The starting design was a 69-residue minibinder that laid two helices and their connecting loop against a mostly helical surface of an NAD(P)-binding domain-containing protein from Nocardiopsaceae. All structures and outcomes described here were computed, and none was measured.

Target sequence: MPKINTMGEDLRAERVIATTGATGAVGGKVAAQLARLGLAQRLIVRDLNRAPELPKSSAVLAAYEDPAAFGRAVRGAEVLFLVAADHAENREELHRAVIDAAVAEGVRHIVYLSFLNASAAATCVLGREHYATEEYLRTTGVVYTFLRPSLYLDLLPEWIGEDGTIRGPAGEGTVAWVSRDDVADVAAAVLRAPEEHVNRIYNVTGPEAVSLGQTATRLSTLTGRTIVYVPQTPEEAIDFLSSQGLTAREIAERVSACTAIAAGELSTANRTVLRLTGHPARSLEGYLRKNPSALSHAPLFSGSGSALGPR

Starting binder sequence: PPSPDDDDDDDNLTPEERAERALRRFARRAAASGENTAAVVLVIFEVFGNVLSPSILKKVLKEYFGIDV

This is the structural model for those sequences.
């Protein structure tokens, strides 16, 4: 039975959560949510000057490329929130090394930010790579929780060109876009009570699977701007994205995500956000309400006749 | 460089000829940028492999990246 003091506080030793990715898009939101919950955390960062200042937190410098430093950084933490390495050519090797270092230093539970429908046969490059990390985690004997988000709503401003088009080889396939905020809320719910999520896999989706055509139509209605989906072949998409300056890696990720949509591999929509957080997942409408200027950066046809805007 | 004729040239090409031109544009840009060869190979085989023969893919890899497959 837990001991409590005269103020009703639990006298158990306070759990320390090691949080990676605190300067990134999802990991930063997770760190902020953990702080709002009053949880102690250790922020594992690549640059101490960029570490967020959060209550009950401390920052420790470590990069995935230095597993010995990573192991020292997580020493004494019971639970690790692990995000994938950025832009790494050897991502799988880096993940294995930091997982090994964490386990050797006594980390007992790893909450890994994966991807929807991770599998060896996934059409999306990210699905195959995240699956490889998941399978490695299974071999270590560490307690795991895999969070498998769908594609993020937050990507839509990047997918909409300056001409108001969403281009890609998604055909008429559907995807249940999920906000990064909702994924962070799920991660925080798991990290607050990790003993309730032992060896669990969660597909974390938005409330509804929609096609890119439906996405464009709804965004047009909500913003009053003309946004359209232009279906492409995969070859046309590569040529287009390459001409826009994307790297081969970025192209592989974007095109294979679209072809995964076309194949129906991302069409799952569920209520995991609601079940784990108590609030429904944000819709497209909810995303734009929270981010009212998200799509206003591009010079779309807005009645002036100019499609290009200022240079 | 024949800029005025670019659109007409594409209209006169077979789908395979268009795909090979797209492949060579991609390869040229990737090689000029010093891109990661694993990512380049991934794009070439997963996408262009559906519409172009393996011999063409191998020629492009050899020509632009010095890769023998």
């Amino acid at each position: 039975m837990p001991k409590i003091n005269t103020m009703g506080e639990d006298l158990r030793a306070e759990r320390v959560i090691a949080t990676t990715g605190a300067t990134g898009a999802v990991g930063g939101k997770v760190a902020a949510q953990l702080a709002r919950l009053g949880l102690a955390q250790r922020l594992i960062v690549r640059d101490l000057n960029r570490a967020p200042e959060l209550p009950k937190s401390s920052a420790v410098l470590a990069a995935y490329e230095d597993p010995a430093a990573f192991g020292r950084a997580v020493r004494g933490a019971e639970v690790l929130f692990l995000v994938a390495a950025d832009h790494a050519e050897n991502r799988e090797e880096l993940h294995r090394a930091v997982i090994d270092a964490a386990v050797a230093e006594g980390v007992r539970h790893i909450v890994y930010l994966s991807f929807l429908n991770a599998s060896a046969a996934a059409t999306c490059v990210l699905g195959r790579e995240h699956y490889a990390t998941e399978e490695y985690l299974r071999t270590t004997g560490v307690v795991y929780t895999f969070l498998r988000p769908s594609l993020y709503l937050d990507l839509l401003p990047e997918w909409i060109g300056e001409d108001g088009t969403i281009r890609g080889p998604a055909g008429e396939g559907t995807v249940a876009w999920v906000s990064r905020d909702d994924v962070a809320d799920v991660a925080a719910a798991v990290l607050r009570a990790p003993e309730e999520h032992v060896n669990r896999i969660y597909n974390v989706t938005g409330p509804e699977a929609v096609s890119l055509g439906q996405t464009a139509t709804r965004l047009s209605t909500l913003t009053g701007r003309t946004i359209v989906y232009v279906p492409q072949t995969p070859e046309e998409a590569i040529d287009f994205l390459s001409s826009q300056g994307l790297t081969a890696r970025e192209i592989a990720e974007r095109v294979s995500a679209c072809t995964a949509i076309a194949a129906g591999e991302l069409s799952t929509a569920n209520r995991t956000v609601l079940r784990l957080t108590g609030h429904p997942a944000r819709s497209l409408e909810g995303y734009l309400r929270k981010n009212p200027s998200a799509l206003s950066h591009a010079p779309l046809f807005s009645g002036s006749g100019s499609a290009l805007g200022p240079r | 460089p024949p800029s005025p004729d670019d659109d007409d040239d594409d209209d006169n090409l077979t789908p395979e000829e268009r795909a090979e031109r797209a492949l060579r544009r991609f390869a040229r840009r990737a090689a000029a940028s010093g891109e990661n060869t694993a990512a380049v190979v991934l794009v070439i085989f997963e996408v262009f492999g559906n519409v172009l023969s393996p011999s063409i893919l191998k020629k492009v890899l050899k020509e632009y990246f010095g890769i023998d497959v």

On the binder's first helix, R25 and R29 formed salt bridges with target D239, while F26 rested on target I238, A248 and I251. In the loop, E35 hydrogen-bonded to the backbone of target A248. The second helix spread L42, V43, V47 and F48 over a patch that included target V125, I238 and A252, and its E46 paired with target R128. This design was the first baseline, and each mutant was built on and compared with the baseline of its time.

## R25V in the first helix

R25V ranked far lower than the baseline. Arginine had formed a salt bridge with target D239, which the short, uncharged valine could not supply. The mutant could not be placed reliably on the target, suggesting that this ion pair helped to anchor the helix.

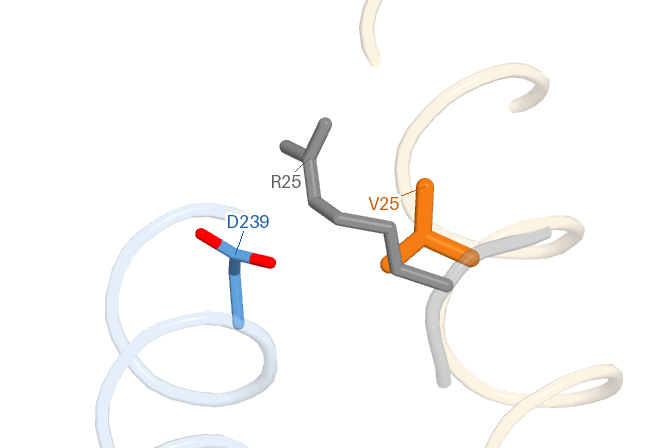
R25V beside target D239, with the old side chain in gray, the new one in orange and the target in blue. Throughout, dashed lines are the polar contacts of just the one model drawn; only those that persist from model to model count as bonds in the text.

## N36D in the loop

N36D left predicted affinity about the same and was not kept. Asparagine had hydrogen-bonded to target E89, whereas aspartate put a like charge beside it. The expected repulsion did not show in the outcome, perhaps because both residues lay in adaptable loops.

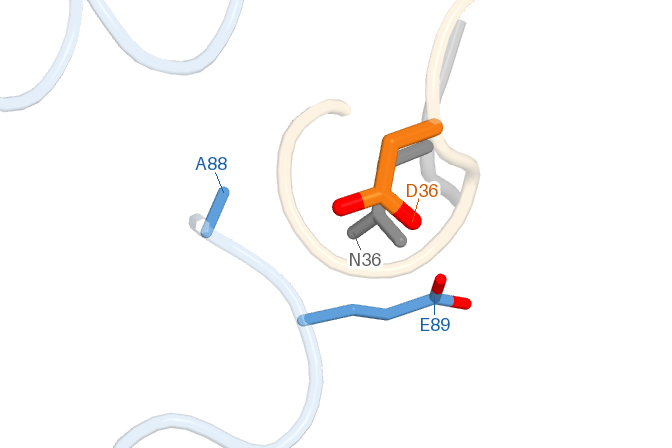
N36D with target A88 and E89.

## L42F in the second helix

The calculation disfavored L42F. Phenylalanine lay against target V125 and A252, just as leucine had. The ring may have fitted less comfortably, but the contacts alone did not explain the loss.

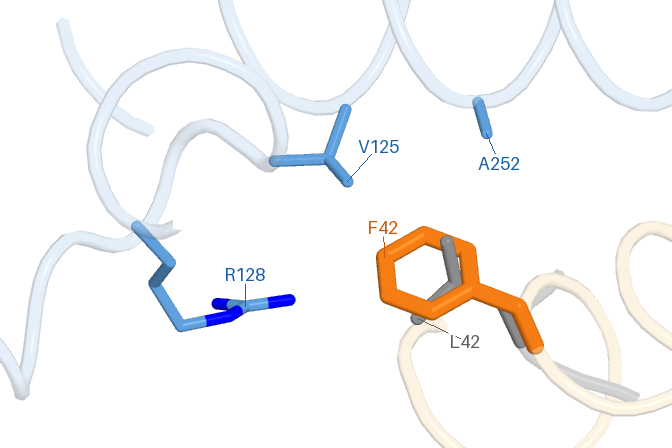
L42F with target V125, R128 and A252.

## E46F in the second helix

E46F was predicted to destabilize the complex. The salt bridge to target R128 gave way to ring packing against V125 and R128, and several contacts shifted elsewhere. The added nonpolar surface apparently did not repay the lost charge pairing.

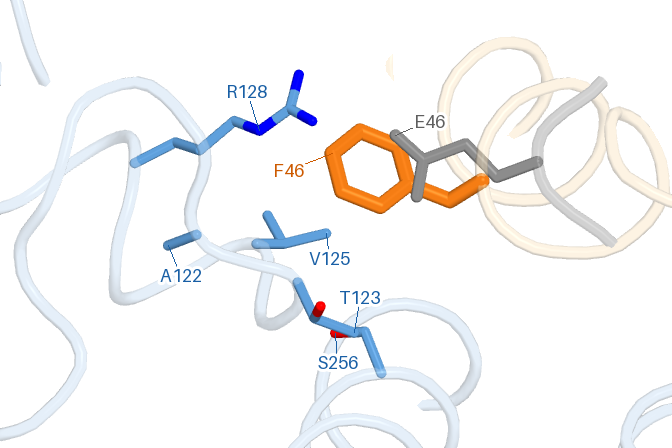
E46F and its target neighbors, including V125 and R128.

## E35A in the loop

Predicted affinity was far lower for E35A. Glutamate had lain along target T247 and A248 and hydrogen-bonded to the A248 backbone. An alanine side chain cannot accept such a bond, and no dependable binding mode emerged, pointing to E35 as another anchor.

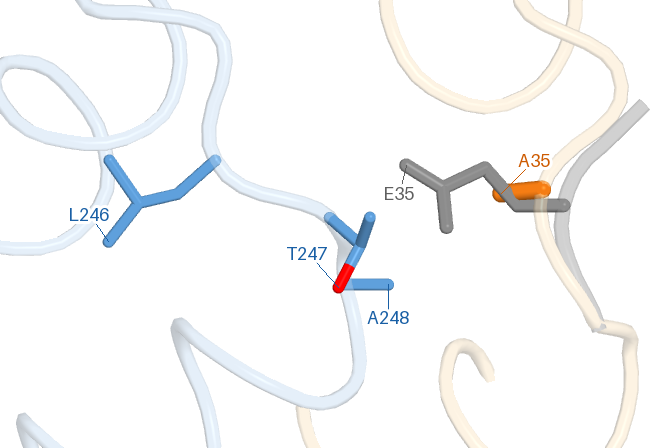
E35A with target L246, T247 and A248.

## E35S in the loop

E35S ranked lower than the baseline. Serine only grazed target A248, without the backbone hydrogen bond or the contact with T247. Although the penalty was milder than with alanine, this polar side chain seemed too short to replace glutamate.

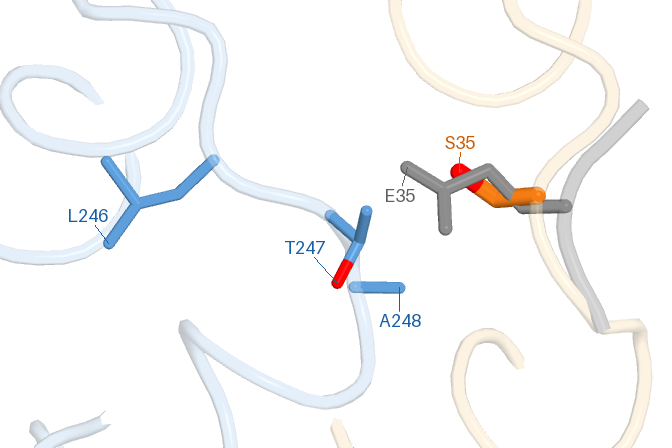
E35S with target L246, T247 and A248.

## V47L in the second helix

V47L was favored by the calculation and became the baseline. Valine had touched target P234 and I238; leucine kept I238 and reached A252 and V255, plausibly filling this hydrophobic patch better. Elsewhere, binder A22 met target E235 and binder E46 met target V125, while binder R29 lost its salt bridge and A39 left target A248 and R249.

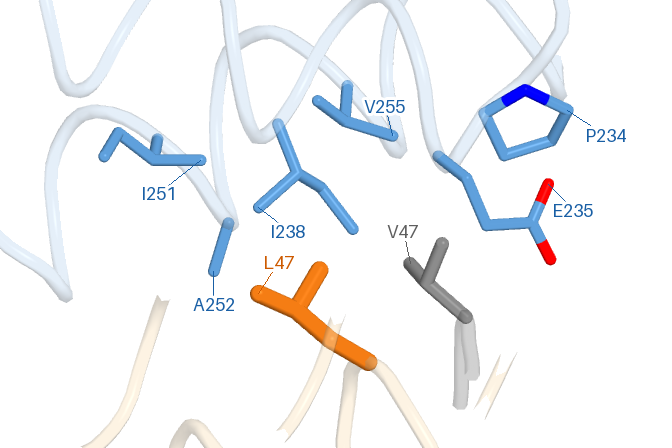
V47L among target residues including P234, I238, A252 and V255.

## A22V in the first helix

Adding A22V raised predicted affinity, and it was carried forward with V47L. Alanine had reached only target E235, whereas valine also covered I238 and D239. Binder R29 regained its salt bridge to target D239 and hydrogen-bonded to S242, so the benefit may have combined fuller packing with better polar contacts nearby.

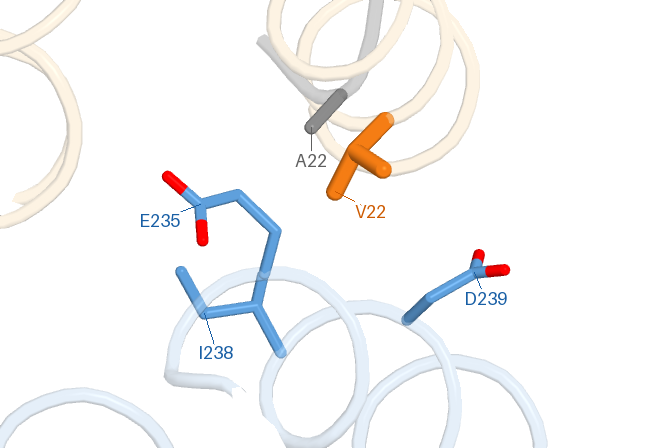
A22V with target E235, I238 and D239.

## A30M in the first helix

A30M was predicted to stabilize the complex and joined the baseline. Alanine had made no lasting contact, but the long, flexible methionine reached target A248, and binder F26 gained contact with target S242. The substitution probably extended the nonpolar surface buried around F26.

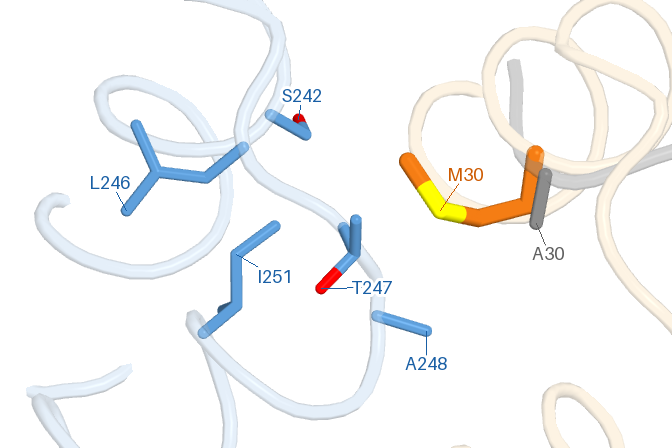
A30M facing target residues including S242, A248 and I251.

## A39T in the second helix

A39T ranked about level with the baseline and was not retained. Alanine's contact with target E89 became a hydrogen bond from threonine, and binder N36 also bonded to E89. Such bonds may gain little when they merely replace bonds to water.

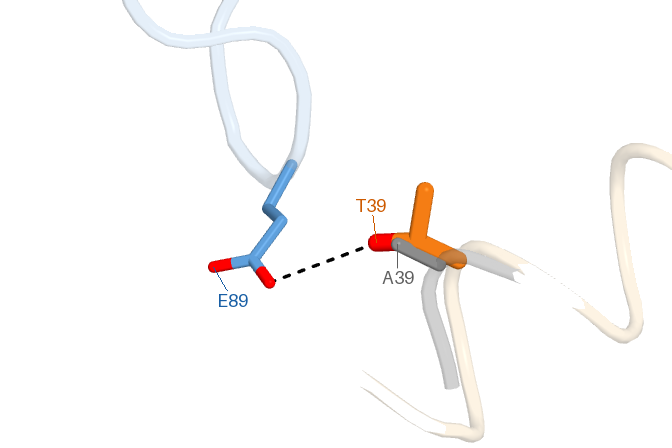
A39T beside target E89.

## E46D in the second helix

With E46D, predicted affinity was lower. Aspartate preserved the salt bridge to target R128 but lost glutamate's packing against V125, and binder F26 parted from target S242. Charge alone seemed insufficient here, with glutamate's extra methylene group likely supplying useful reach and surface.

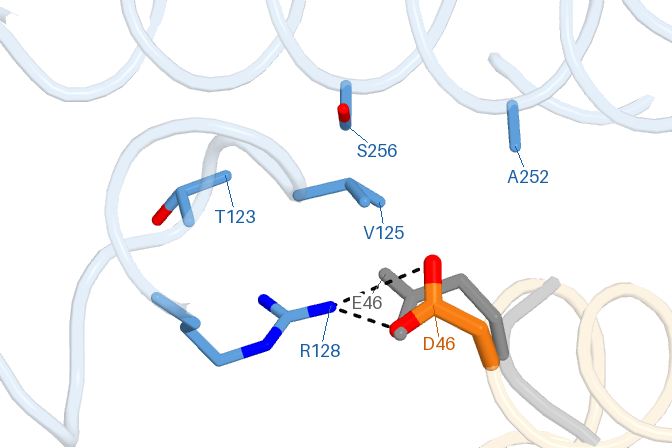
E46D and its target neighbors, including V125 and R128.

## V43A in the second helix

The calculation was indifferent to V43A, so valine stayed. Alanine held on to target A248 but no longer reached A252. New contacts from binder M30 to target S242 and from binder E35 to target A248 may have compensated.

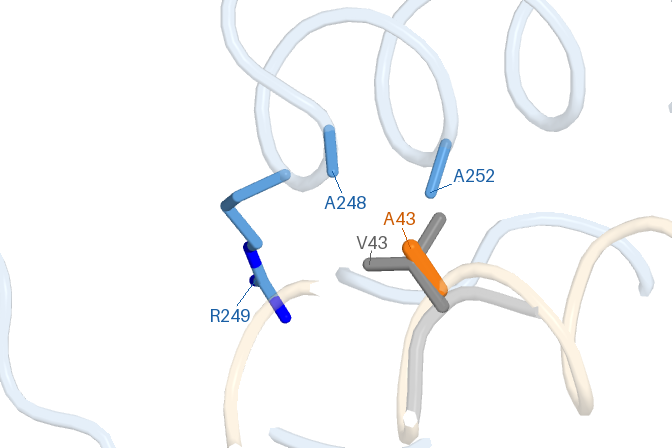
V43A with target A248, R249 and A252.

## L42K in the second helix

L42K made no clear difference to predicted affinity and was not adopted. In this baseline, leucine no longer had a persistent target contact, and lysine merely brushed target A88 and E89. The position appeared peripheral enough to tolerate a charge.

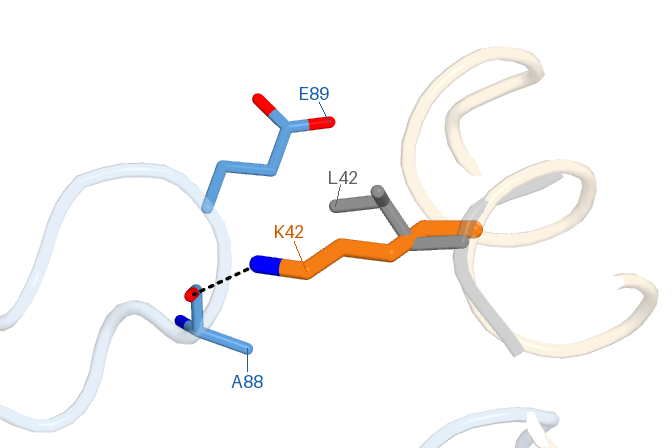
L42K with target A88 and E89.

## M30N in the first helix

M30N was disfavored by the calculation. The shorter, polar asparagine scarcely reached target A248, where methionine had rested. Binder R29 also lost its salt bridge and backbone hydrogen bond to target D239, and binder F26 lost target S242. Like the comparison with alanine, this suggested a preference for a long nonpolar side chain.

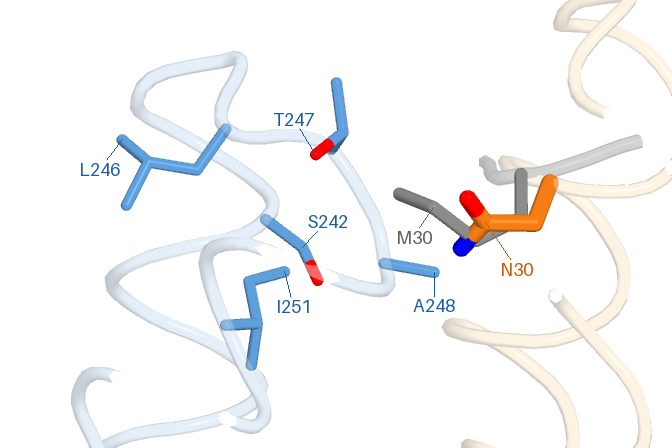
M30N facing target residues including S242, A248 and I251.

## V22D in the first helix

V22D was predicted to destabilize the complex severely. Valine had nestled against target E235, I238 and D239, but with aspartate no trustworthy placement was found. A carboxylate there would likely be repelled by both acidic residues and suit the isoleucine poorly.

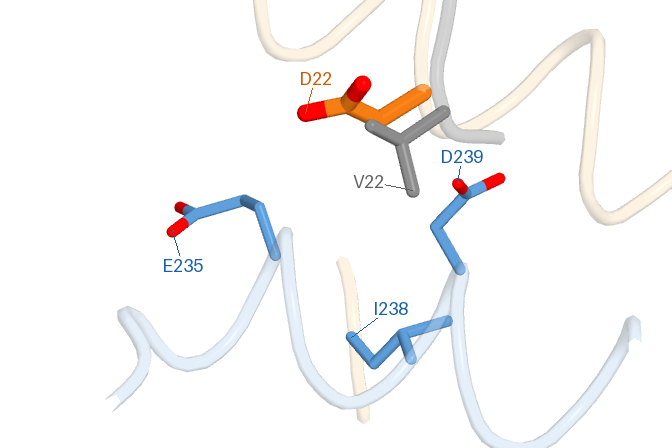
V22D with target E235, I238 and D239.

## E35V in the loop

E35V ranked far lower than the baseline. Glutamate's contact with target T247 and hydrogen bond to the A248 backbone disappeared, and valine found no stable partner. Together with the alanine and serine mutants, this implied a need for both length and a hydrogen-bond acceptor.

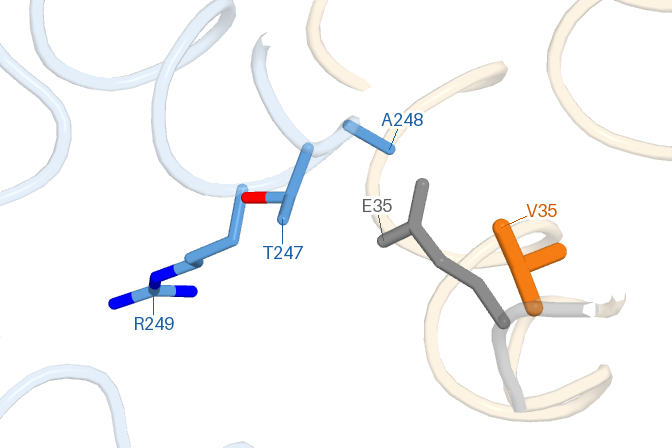
E35V with target T247, A248 and R249.

## The resulting design

The best design carried A22V+A30M+V47L. It ranked far higher than the starting design, and its interface was modelled with confidence.

Final binder sequence: PPSPDDDDDDDNLTPEERAERVLRRFARRMAASGENTAAVVLVIFELFGNVLSPSILKKVLKEYFGIDV

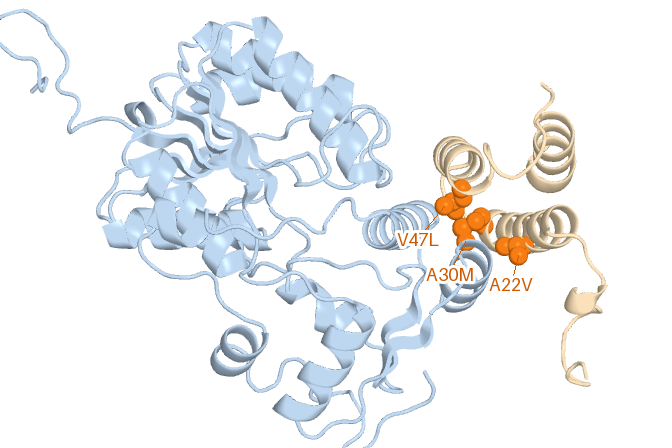
The final complex, with the target in pale blue, the binder in pale orange and the side chains of A22V+A30M+V47L as orange spheres.

## What the target preferred

The predictions favored a binder that covered target I238, A248, I251 and A252 with nonpolar side chains. Alongside binder F26 and F48, which were never varied, this meant valine at 22, methionine at 30 and leucine at 47, each larger than the residue it replaced. Around that patch they favored arginine at 25, joined by R29, for target D239; glutamate at 35 for the backbone of target A248; and glutamate at 46 for target R128 and V125.

The calculations disfavored an acid at binder position 22, valine at 25, a short polar residue at 30, shorter side chains at 35 or 46, and phenylalanine at 42 or 46. Alanine at 43 and lysine at 42 were tolerated without gain, and adding or removing hydrogen bonds to target E89 made little predicted difference.